# Antibody Fv variants against a PadR transcription regulator

The target was a transcription regulator PadR N-terminal domain-containing protein from Bacillota.

Target sequence: MYFEGSELMNSQLKKGMLEYCVLATLRTSDSYGYQIIKDTSGVIDLSDSTLYPILKRLEKQEAIESYSVEHNGRLRKYYHLTETGLADIQGFLDDWQQVMTVYDYIKGAN

Starting Fv, numbered sequentially along each chain: VH: QVQLVQSGAEVKKPGASVKVSCKAFGYTSTNYIIHWVRQAPGQGLEWVGWILMNKGQTRYAQKFQGRVTMTRDTSISTAYMELSRLRSDDTAVYYCARLDKSAGRASSSWGQGTMVTVSS VL: DIQMTQSPSSVSASVGDRVTIACQASQYIYGNLNWYQQRPGKAPQLLIYKASLLKSGVPSRFSGSGSGTDFTLTINSLQPEDFATYYCQQSYELRRTFGGGTKLEIK

Here is the predicted structure of the unmutated complex.
Amino acid sequence: MYFEGSELMNSQLKKGMLEYCVLATLRTSDSYGYQIIKDTSGVIDLSDSTLYPILKRLEKQEAIESYSVEHNGRLRKYYHLTETGLADIQGFLDDWQQVMTVYDYIKGAN
Amino acid sequence: QVQLVQSGAEVKKPGASVKVSCKAFGYTSTNYIIHWVRQAPGQGLEWVGWILMNKGQTRYAQKFQGRVTMTRDTSISTAYMELSRLRSDDTAVYYCARLDKSAGRASSSWGQGTMVTVSS
Amino acid sequence: DIQMTQSPSSVSASVGDRVTIACQASQYIYGNLNWYQQRPGKAPQLLIYKASLLKSGVPSRFSGSGSGTDFTLTINSLQPEDFATYYCQQSYELRRTFGGGTKLEIK
Repeated sequence: MYFEGSELMNSQLKKGMLEYCVLATLRTSDSYGYQIIKDTSGVIDLSDSTLYPILKRLEKQEAIESYSVEHNGRLRKYYHLTETGLADIQGFLDDWQQVMTVYDYIKGAN
Repeated sequence: QVQLVQSGAEVKKPGASVKVSCKAFGYTSTNYIIHWVRQAPGQGLEWVGWILMNKGQTRYAQKFQGRVTMTRDTSISTAYMELSRLRSDDTAVYYCARLDKSAGRASSSWGQGTMVTVSS
Repeated sequence: DIQMTQSPSSVSASVGDRVTIACQASQYIYGNLNWYQQRPGKAPQLLIYKASLLKSGVPSRFSGSGSGTDFTLTINSLQPEDFATYYCQQSYELRRTFGGGTKLEIK
């Protein structure tokens, strides 16, 4: 499910939602940048330029951790979802009911 | 290095409440979860709930829902667990713990435990 | 809730023996399983995380294996200090659940 529409005020909301999509890809297993982009493509389109600032912020917030794995003589950076990151996902889902209530109010105020 | 220090043992009567504290040392942020786990004499480990220190978000095991409240004071890096309407089968050692899910960090820190005895 | 079934509930063994403890999850948890040792009167201590990774300072006679729903803790060449209760614990969800424990008694 893609974001529809893009406005200056909506960019802050969209950015926050993208972060939760990235977190969600890490729930089942650790992953790396290319795979994260691939795994989110059914919901959102991410570019390298969008993804890596998100990963950096999530790491600073300790919602994810990174580590390097040697693969064919080179290092690949993997990301791991922490307990804080799991709690952040749960908090987002808990808050979603209120978002839908506001949506219904706006829709009904026709 | 990372240490959790709990408040001392408590003896309570049925129907009372108890509040156990858990102070964290060696942490530099509040972006972590404190789990509470109890163990009745001769019994296994039983998860009570968790609190996210920075946001105060909580989740409780169904068995304790309505009787347990977890809070924190981030200014002193301390988590609290309050259990109300105590009964004799609440007699247990109550542990606070950081039970991190980590790929590169083998981190599990437990407090020393707080014995709560509920007797008439 | 993810149920963790641990077996056996107790085992008696001699110094030098190999002991195996099983843990089964009620749903797929990938490799998100930890093993703890608890000595009498002490808090539990982490032995193994992510099913098979030893915590720093844990003797190499301890090993963990498994993925998905079935997991095993193995203690090779049992030592007297290994007398303790062992718990598995899933870390797939924040609401943690523990196995019922295995009391290891050394004869």

All structures, and all effects of mutations on binding, were computed rather than measured.

## Glutamate, histidine and proline at VH 99, 101 and 103

The first mutant carried glutamate in place of VH Leu99, histidine in place of VH Lys101 and proline in place of VH Ala103, all in CDR-H3. In the starting design, the initial reference, the leucine grazed target Glu83, the lysine lay against target His80 and bonded to it through its backbone, and the alanine touched target Tyr67 and His80. The combination was predicted to be strongly deleterious. No reliable complex emerged, and no single mutation could be blamed.

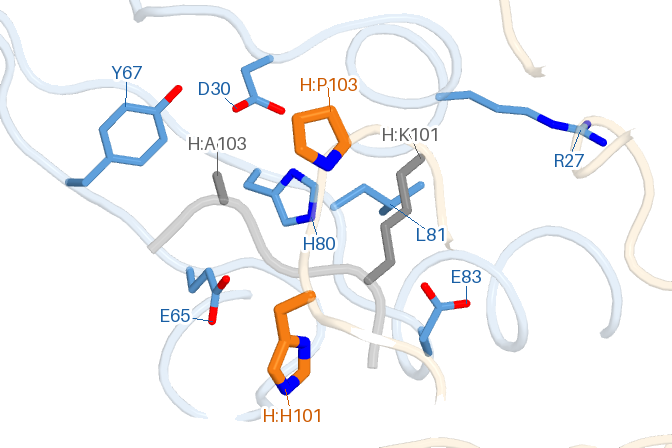
Histidine in place of VH Lys101 and proline in place of VH Ala103 near target Tyr67 and His80, with old side chains gray, new ones orange and target residues blue. Throughout, dashed lines are the polar contacts of just the one model drawn; the discussion ignores those that don't recur across predictions.

## Threonine in place of VH Asp100

VH Asp100 in CDR-H3, which only brushed target Glu83, became threonine. The predicted effect was neutral. Threonine stayed equally peripheral, and changes elsewhere may have balanced: target Glu83 lost its hydrogen bond with VH His35 but gained a salt bridge with VH Arg98.

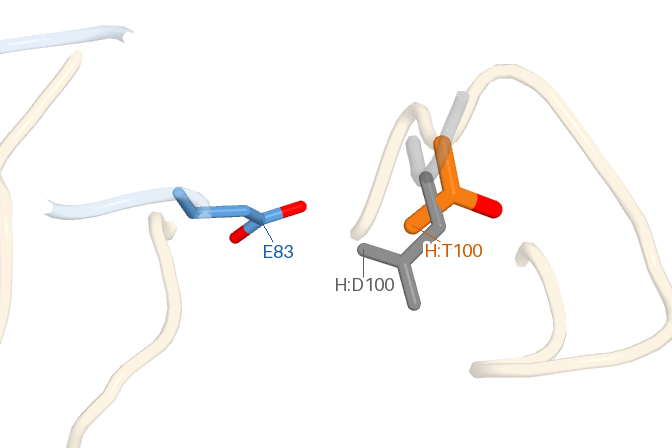
Threonine in place of VH Asp100 beside target Glu83, with the reference overlaid on the new pose.

## Histidine in place of VL Asn32

In CDR-L1, histidine replaced VL Asn32, which had no consistent target contact. This was predicted to be beneficial, and the mutant became the reference. The histidine hydrogen-bonded to the backbone of target Arg27 and Thr28, suggesting that its ring spanned a gap that asparagine could not.

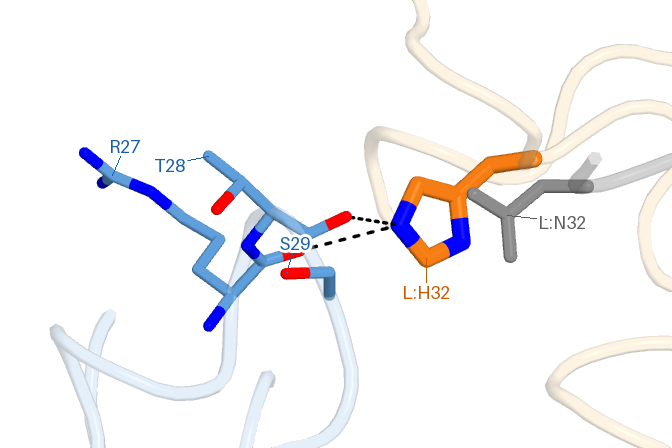
Histidine in place of VL Asn32 near target Arg27, Thr28 and Ser29.

## Valine in place of VH Gly104

Valine was introduced at VH Gly104, a CDR-H3 residue without a steady partner on the target. The mutation was predicted to be neutral and was not retained. Valine rested against target Tyr67, but this added nonpolar contact apparently counted for little.

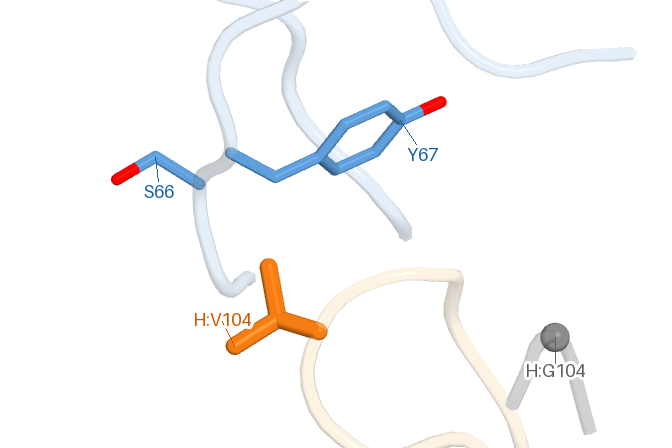
Valine in place of VH Gly104 near target Ser66 and Tyr67, with the reference overlaid on the new pose.

## Leucine in place of VH Arg59

VH Arg59 in CDR-H2 formed a salt bridge with Asp94 on a target helix. Leucine in its place was predicted to be deleterious. Shorter and uncharged, it made no lasting target contact, so the missing charge pair was the likely cause.

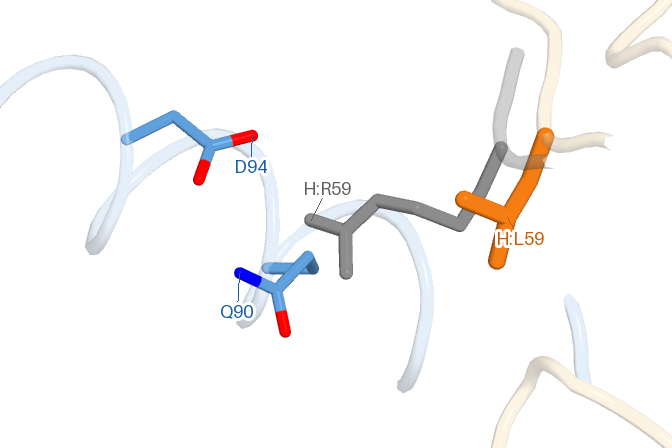
Leucine in place of VH Arg59 near target Gln90 and Asp94.

## Arginine at VH 35, asparagine at VH 102 and tryptophan at VL 91

This mutant combined arginine in place of VH His35 (CDR-H1), asparagine in place of VH Ser102 (CDR-H3) and tryptophan in place of VL Ser91 (CDR-L3). The first two had hydrogen-bonded to target Glu83 and Glu65, respectively, while the third had no regular contact. Together they were predicted to be strongly deleterious. The Fv could not be placed with confidence. Larger side chains may have crowded the interface, but their effects were not separated.

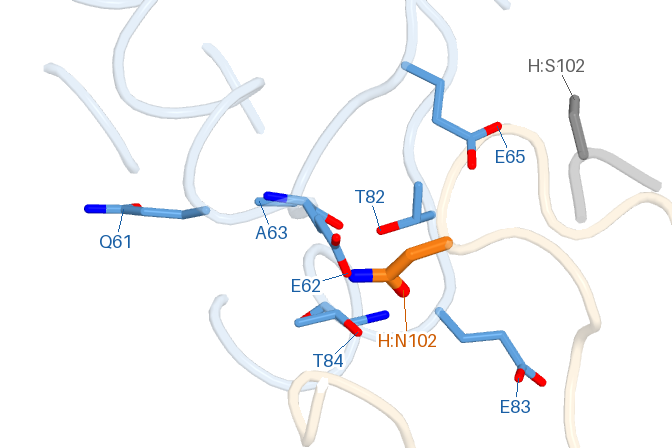
Asparagine in place of VH Ser102, overlaid on the reference pose, with target residues including Glu65, Thr82 and Glu83.

## Leucine in place of VL Tyr92

Leucine replaced VL Tyr92 of CDR-L3, which skimmed target Arg27, Thr28 and Leu86. The prediction was neutral, leaving the reference unchanged. Leucine touched the same residues just as lightly, suggesting that the aromatic ring was dispensable.

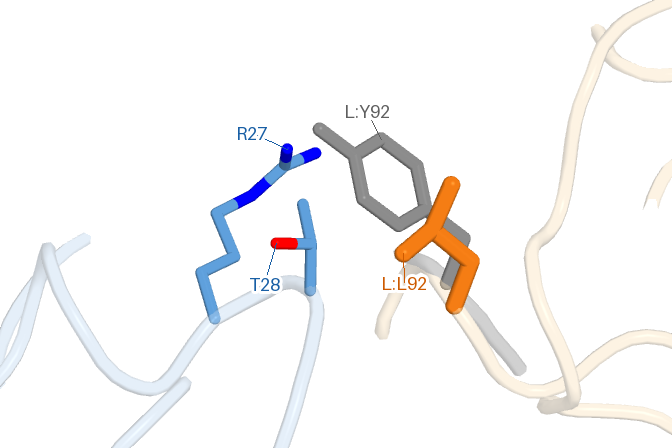
Leucine in place of VL Tyr92 near target Arg27 and Thr28.

## Arginine in place of VH Leu99

VH Leu99 made only marginal contact with target Glu83. Arginine in its place was predicted to be beneficial and was carried forward. It formed a salt bridge with target Glu65 and lay along Thr82 and Glu83, so its length and positive charge probably suited this acidic patch. New hydrogen bonds also joined VH Tyr27 to target Glu62, the VH Ser102 backbone to target Glu65, and VH Arg105 to the target Leu81 backbone.

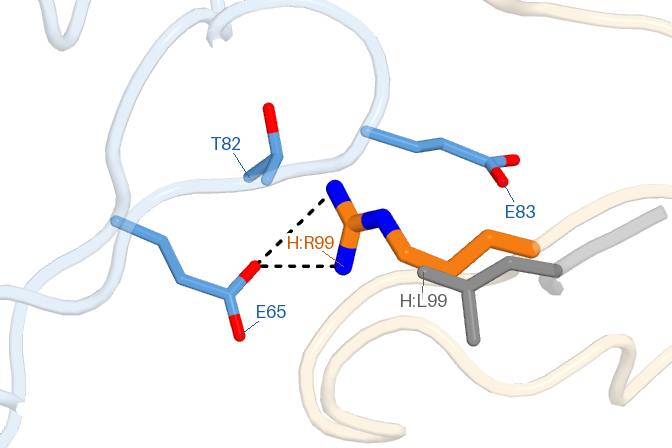
Arginine in place of VH Leu99 near target Glu65, Thr82 and Glu83.

## Valine at VH 33, serine at VH 99 and leucine at VL 92

The next mutant had valine in place of VH Ile33 (CDR-H1), serine in place of VH Arg99 and leucine in place of VL Tyr92. The isoleucine had contacted target Glu83, the arginine target Glu65, Thr82 and Glu83, and the tyrosine, by now, target Thr28. Predicted to be beneficial, this set became the reference.

Valine and serine both met target Glu83, and leucine met target Thr28, but the salt bridge to target Glu65 was gone. In CDR-H2, VH Leu52 gained contact with target Ala87, and VH Gln57 a hydrogen bond to target Asp94. Smaller side chains may have let that loop settle against the helix, although no individual mutation could be credited.

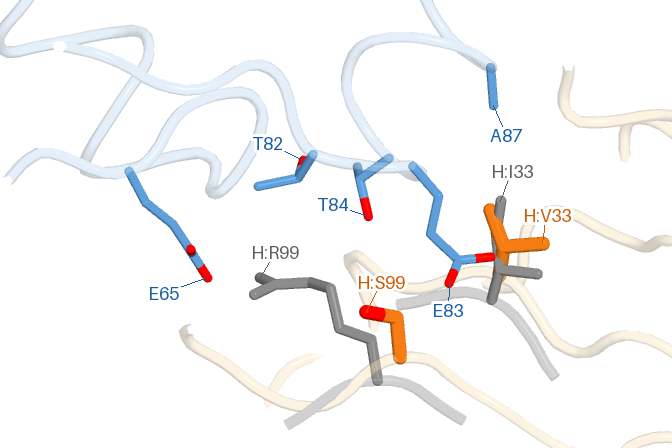
Serine in place of VH Arg99 and valine in place of VH Ile33 near target Glu65, Glu83 and Ala87.

## Histidine in place of VH Arg105

VH Arg105 in CDR-H3 hydrogen-bonded to the backbone of target Arg27 and Leu81 and leaned on Leu86. Exchanging it for histidine was predicted to be deleterious. Histidine kept the target Leu81 and Leu86 contacts and added Thr82 and Glu83, but no longer reached Arg27. The pose shifted, and VH Tyr27 and VH Ser29 lost their hydrogen bonds to target Glu62. These losses plausibly outweighed the gains.

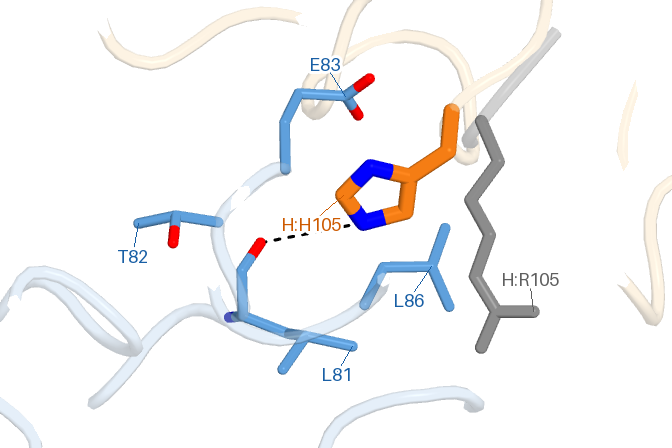
Histidine in place of VH Arg105 near target Leu81, Glu83 and Leu86, with the reference overlaid on the new pose.

## Glutamate in place of VH Ser99

Glutamate replaced VH Ser99, which sat against target Glu83. A deleterious effect was predicted. Despite a hydrogen bond to the backbone of that residue, the new carboxylate lay close to those of target Glu65 and Glu83. Repulsion was the likely explanation, consistent with leucine, arginine and serine all being accommodated here.

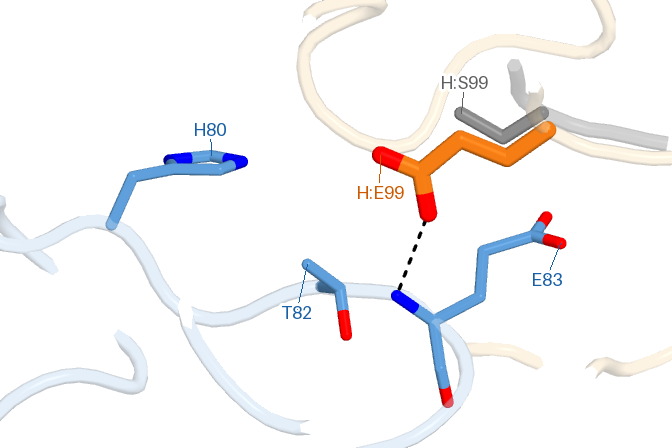
Glutamate in place of VH Ser99 near target His80, Thr82 and Glu83.

## Glutamine in place of VH Ser102

VH Ser102 bonded to target Glu65 through its backbone. Glutamine here was predicted to be neutral and was not kept. It preserved that bond, lay against target Glu65 and hydrogen-bonded to the target Ser66 backbone. Loss of the hydrogen bond between VL Lys50 and target His80 may have offset these additions.

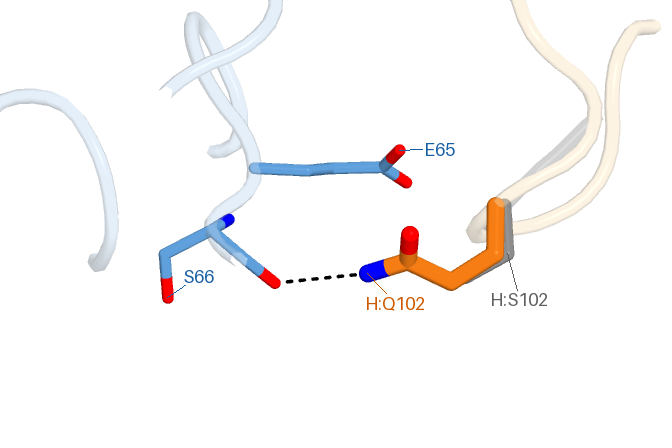
Glutamine in place of VH Ser102 near target Glu65 and Ser66.

## Valine in place of VL Leu94

In CDR-L3, valine replaced VL Leu94, which nestled against Glu83, Leu86 and Ala87 of the target helix. The mutation was predicted to be deleterious. Valine touched target Leu86 and Gln90 but gave up Glu83 and Ala87, probably because it was too short to cover the same surface.

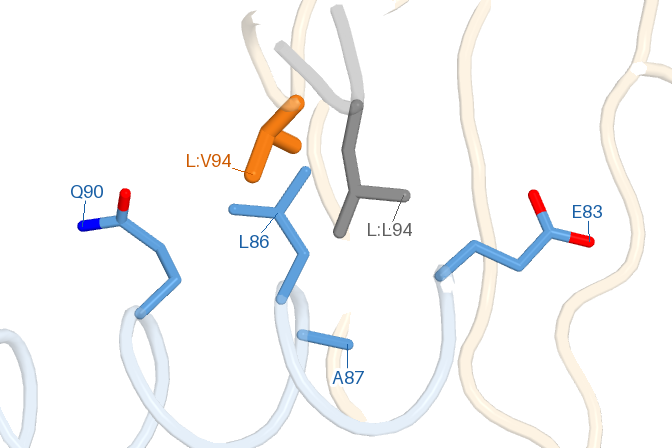
Valine in place of VL Leu94 near target Glu83, Leu86, Ala87 and Gln90.

## Isoleucine in place of VH Arg98

VH Arg98, at the base of CDR-H3, scarcely reached target Glu83. Isoleucine in its place was predicted to be deleterious. It had no stable target contact, and the hydrogen bonds from VH Gln57 to target Asp94 and from VH Ser102 to target Glu65 disappeared. Direct contacts did not explain the result; arginine may have supported the loop's shape or complemented the nearby negative charge.

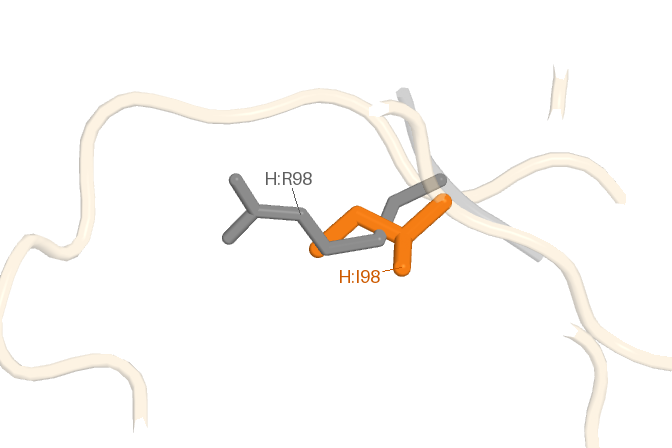
Isoleucine in place of VH Arg98, with no target residue near enough to be drawn.

## Lysine in place of VH Val33

Lysine replaced VH Val33, which pressed against target Glu83. The prediction was strongly deleterious, and no dependable binding pose was obtained. Although the charge might seem to suit a glutamate neighbor, a site that accepted isoleucine and valine may have lacked room for a long, charged side chain.

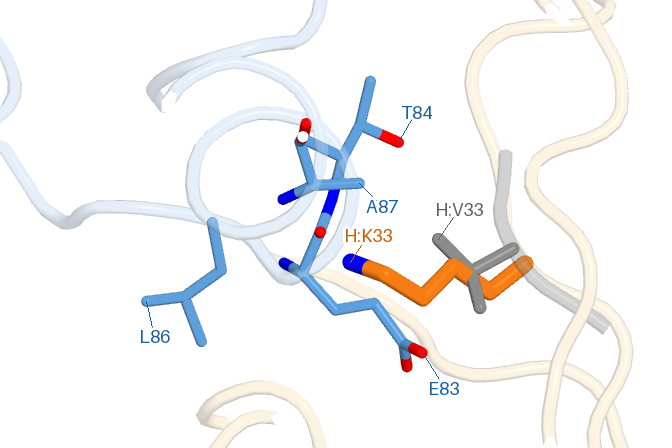
Lysine in place of VH Val33, overlaid on the reference pose, near target Glu83, Thr84 and Ala87.

## The resulting design and the target's preferences

The best design overall was the ninth mutant, whose predicted binding was far better than that of the start. It carried valine in place of VH Ile33, serine in place of VH Leu99, histidine in place of VL Asn32 and leucine in place of VL Tyr92.

Final Fv: VH: QVQLVQSGAEVKKPGASVKVSCKAFGYTSTNYVIHWVRQAPGQGLEWVGWILMNKGQTRYAQKFQGRVTMTRDTSISTAYMELSRLRSDDTAVYYCARSDKSAGRASSSWGQGTMVTVSS VL: DIQMTQSPSSVSASVGDRVTIACQASQYIYGHLNWYQQRPGKAPQLLIYKASLLKSGVPSRFSGSGSGTDFTLTINSLQPEDFATYYCQQSLELRRTFGGGTKLEIK

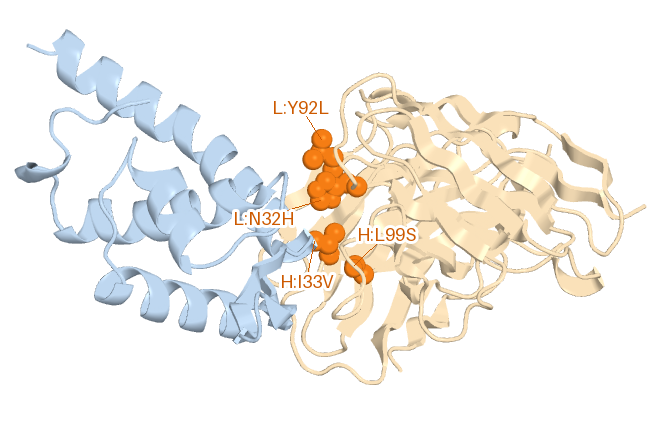
The whole final complex, with the target pale blue, the binder pale orange and side chains that differ from the start as orange spheres.

The predictions favored a binder centered on the target helix running from Glu83 to Asp94. Target Glu83 took polar partners in VH His35 and VL Arg96, with a compact nonpolar residue at VH 33. The surface around target Leu86 and Ala87 suited hydrophobic cover from VL Leu94, VH Trp50 and VH Leu52, while target Asp88 and Asp94 paired with the basic VH Lys55 and VH Arg59. Around this core, VL His32 and VH Arg105 supplied hydrogen bonds to the target backbone, polar CDR-H1 residues engaged target Glu62, and VL Lys50 met target Asp30 and His80. Several of these roles rested on modelled contacts alone.

The predictions also favored keeping arginine at VH 98, and allowed either arginine or, alongside other mutations, serine at VH 99. They argued against an acidic residue at VH 99, lysine at VH 33, and shorter side chains at VH 59, VH 105 or VL 94. Extra contacts from VH 102 or VH 104 brought no predicted advantage.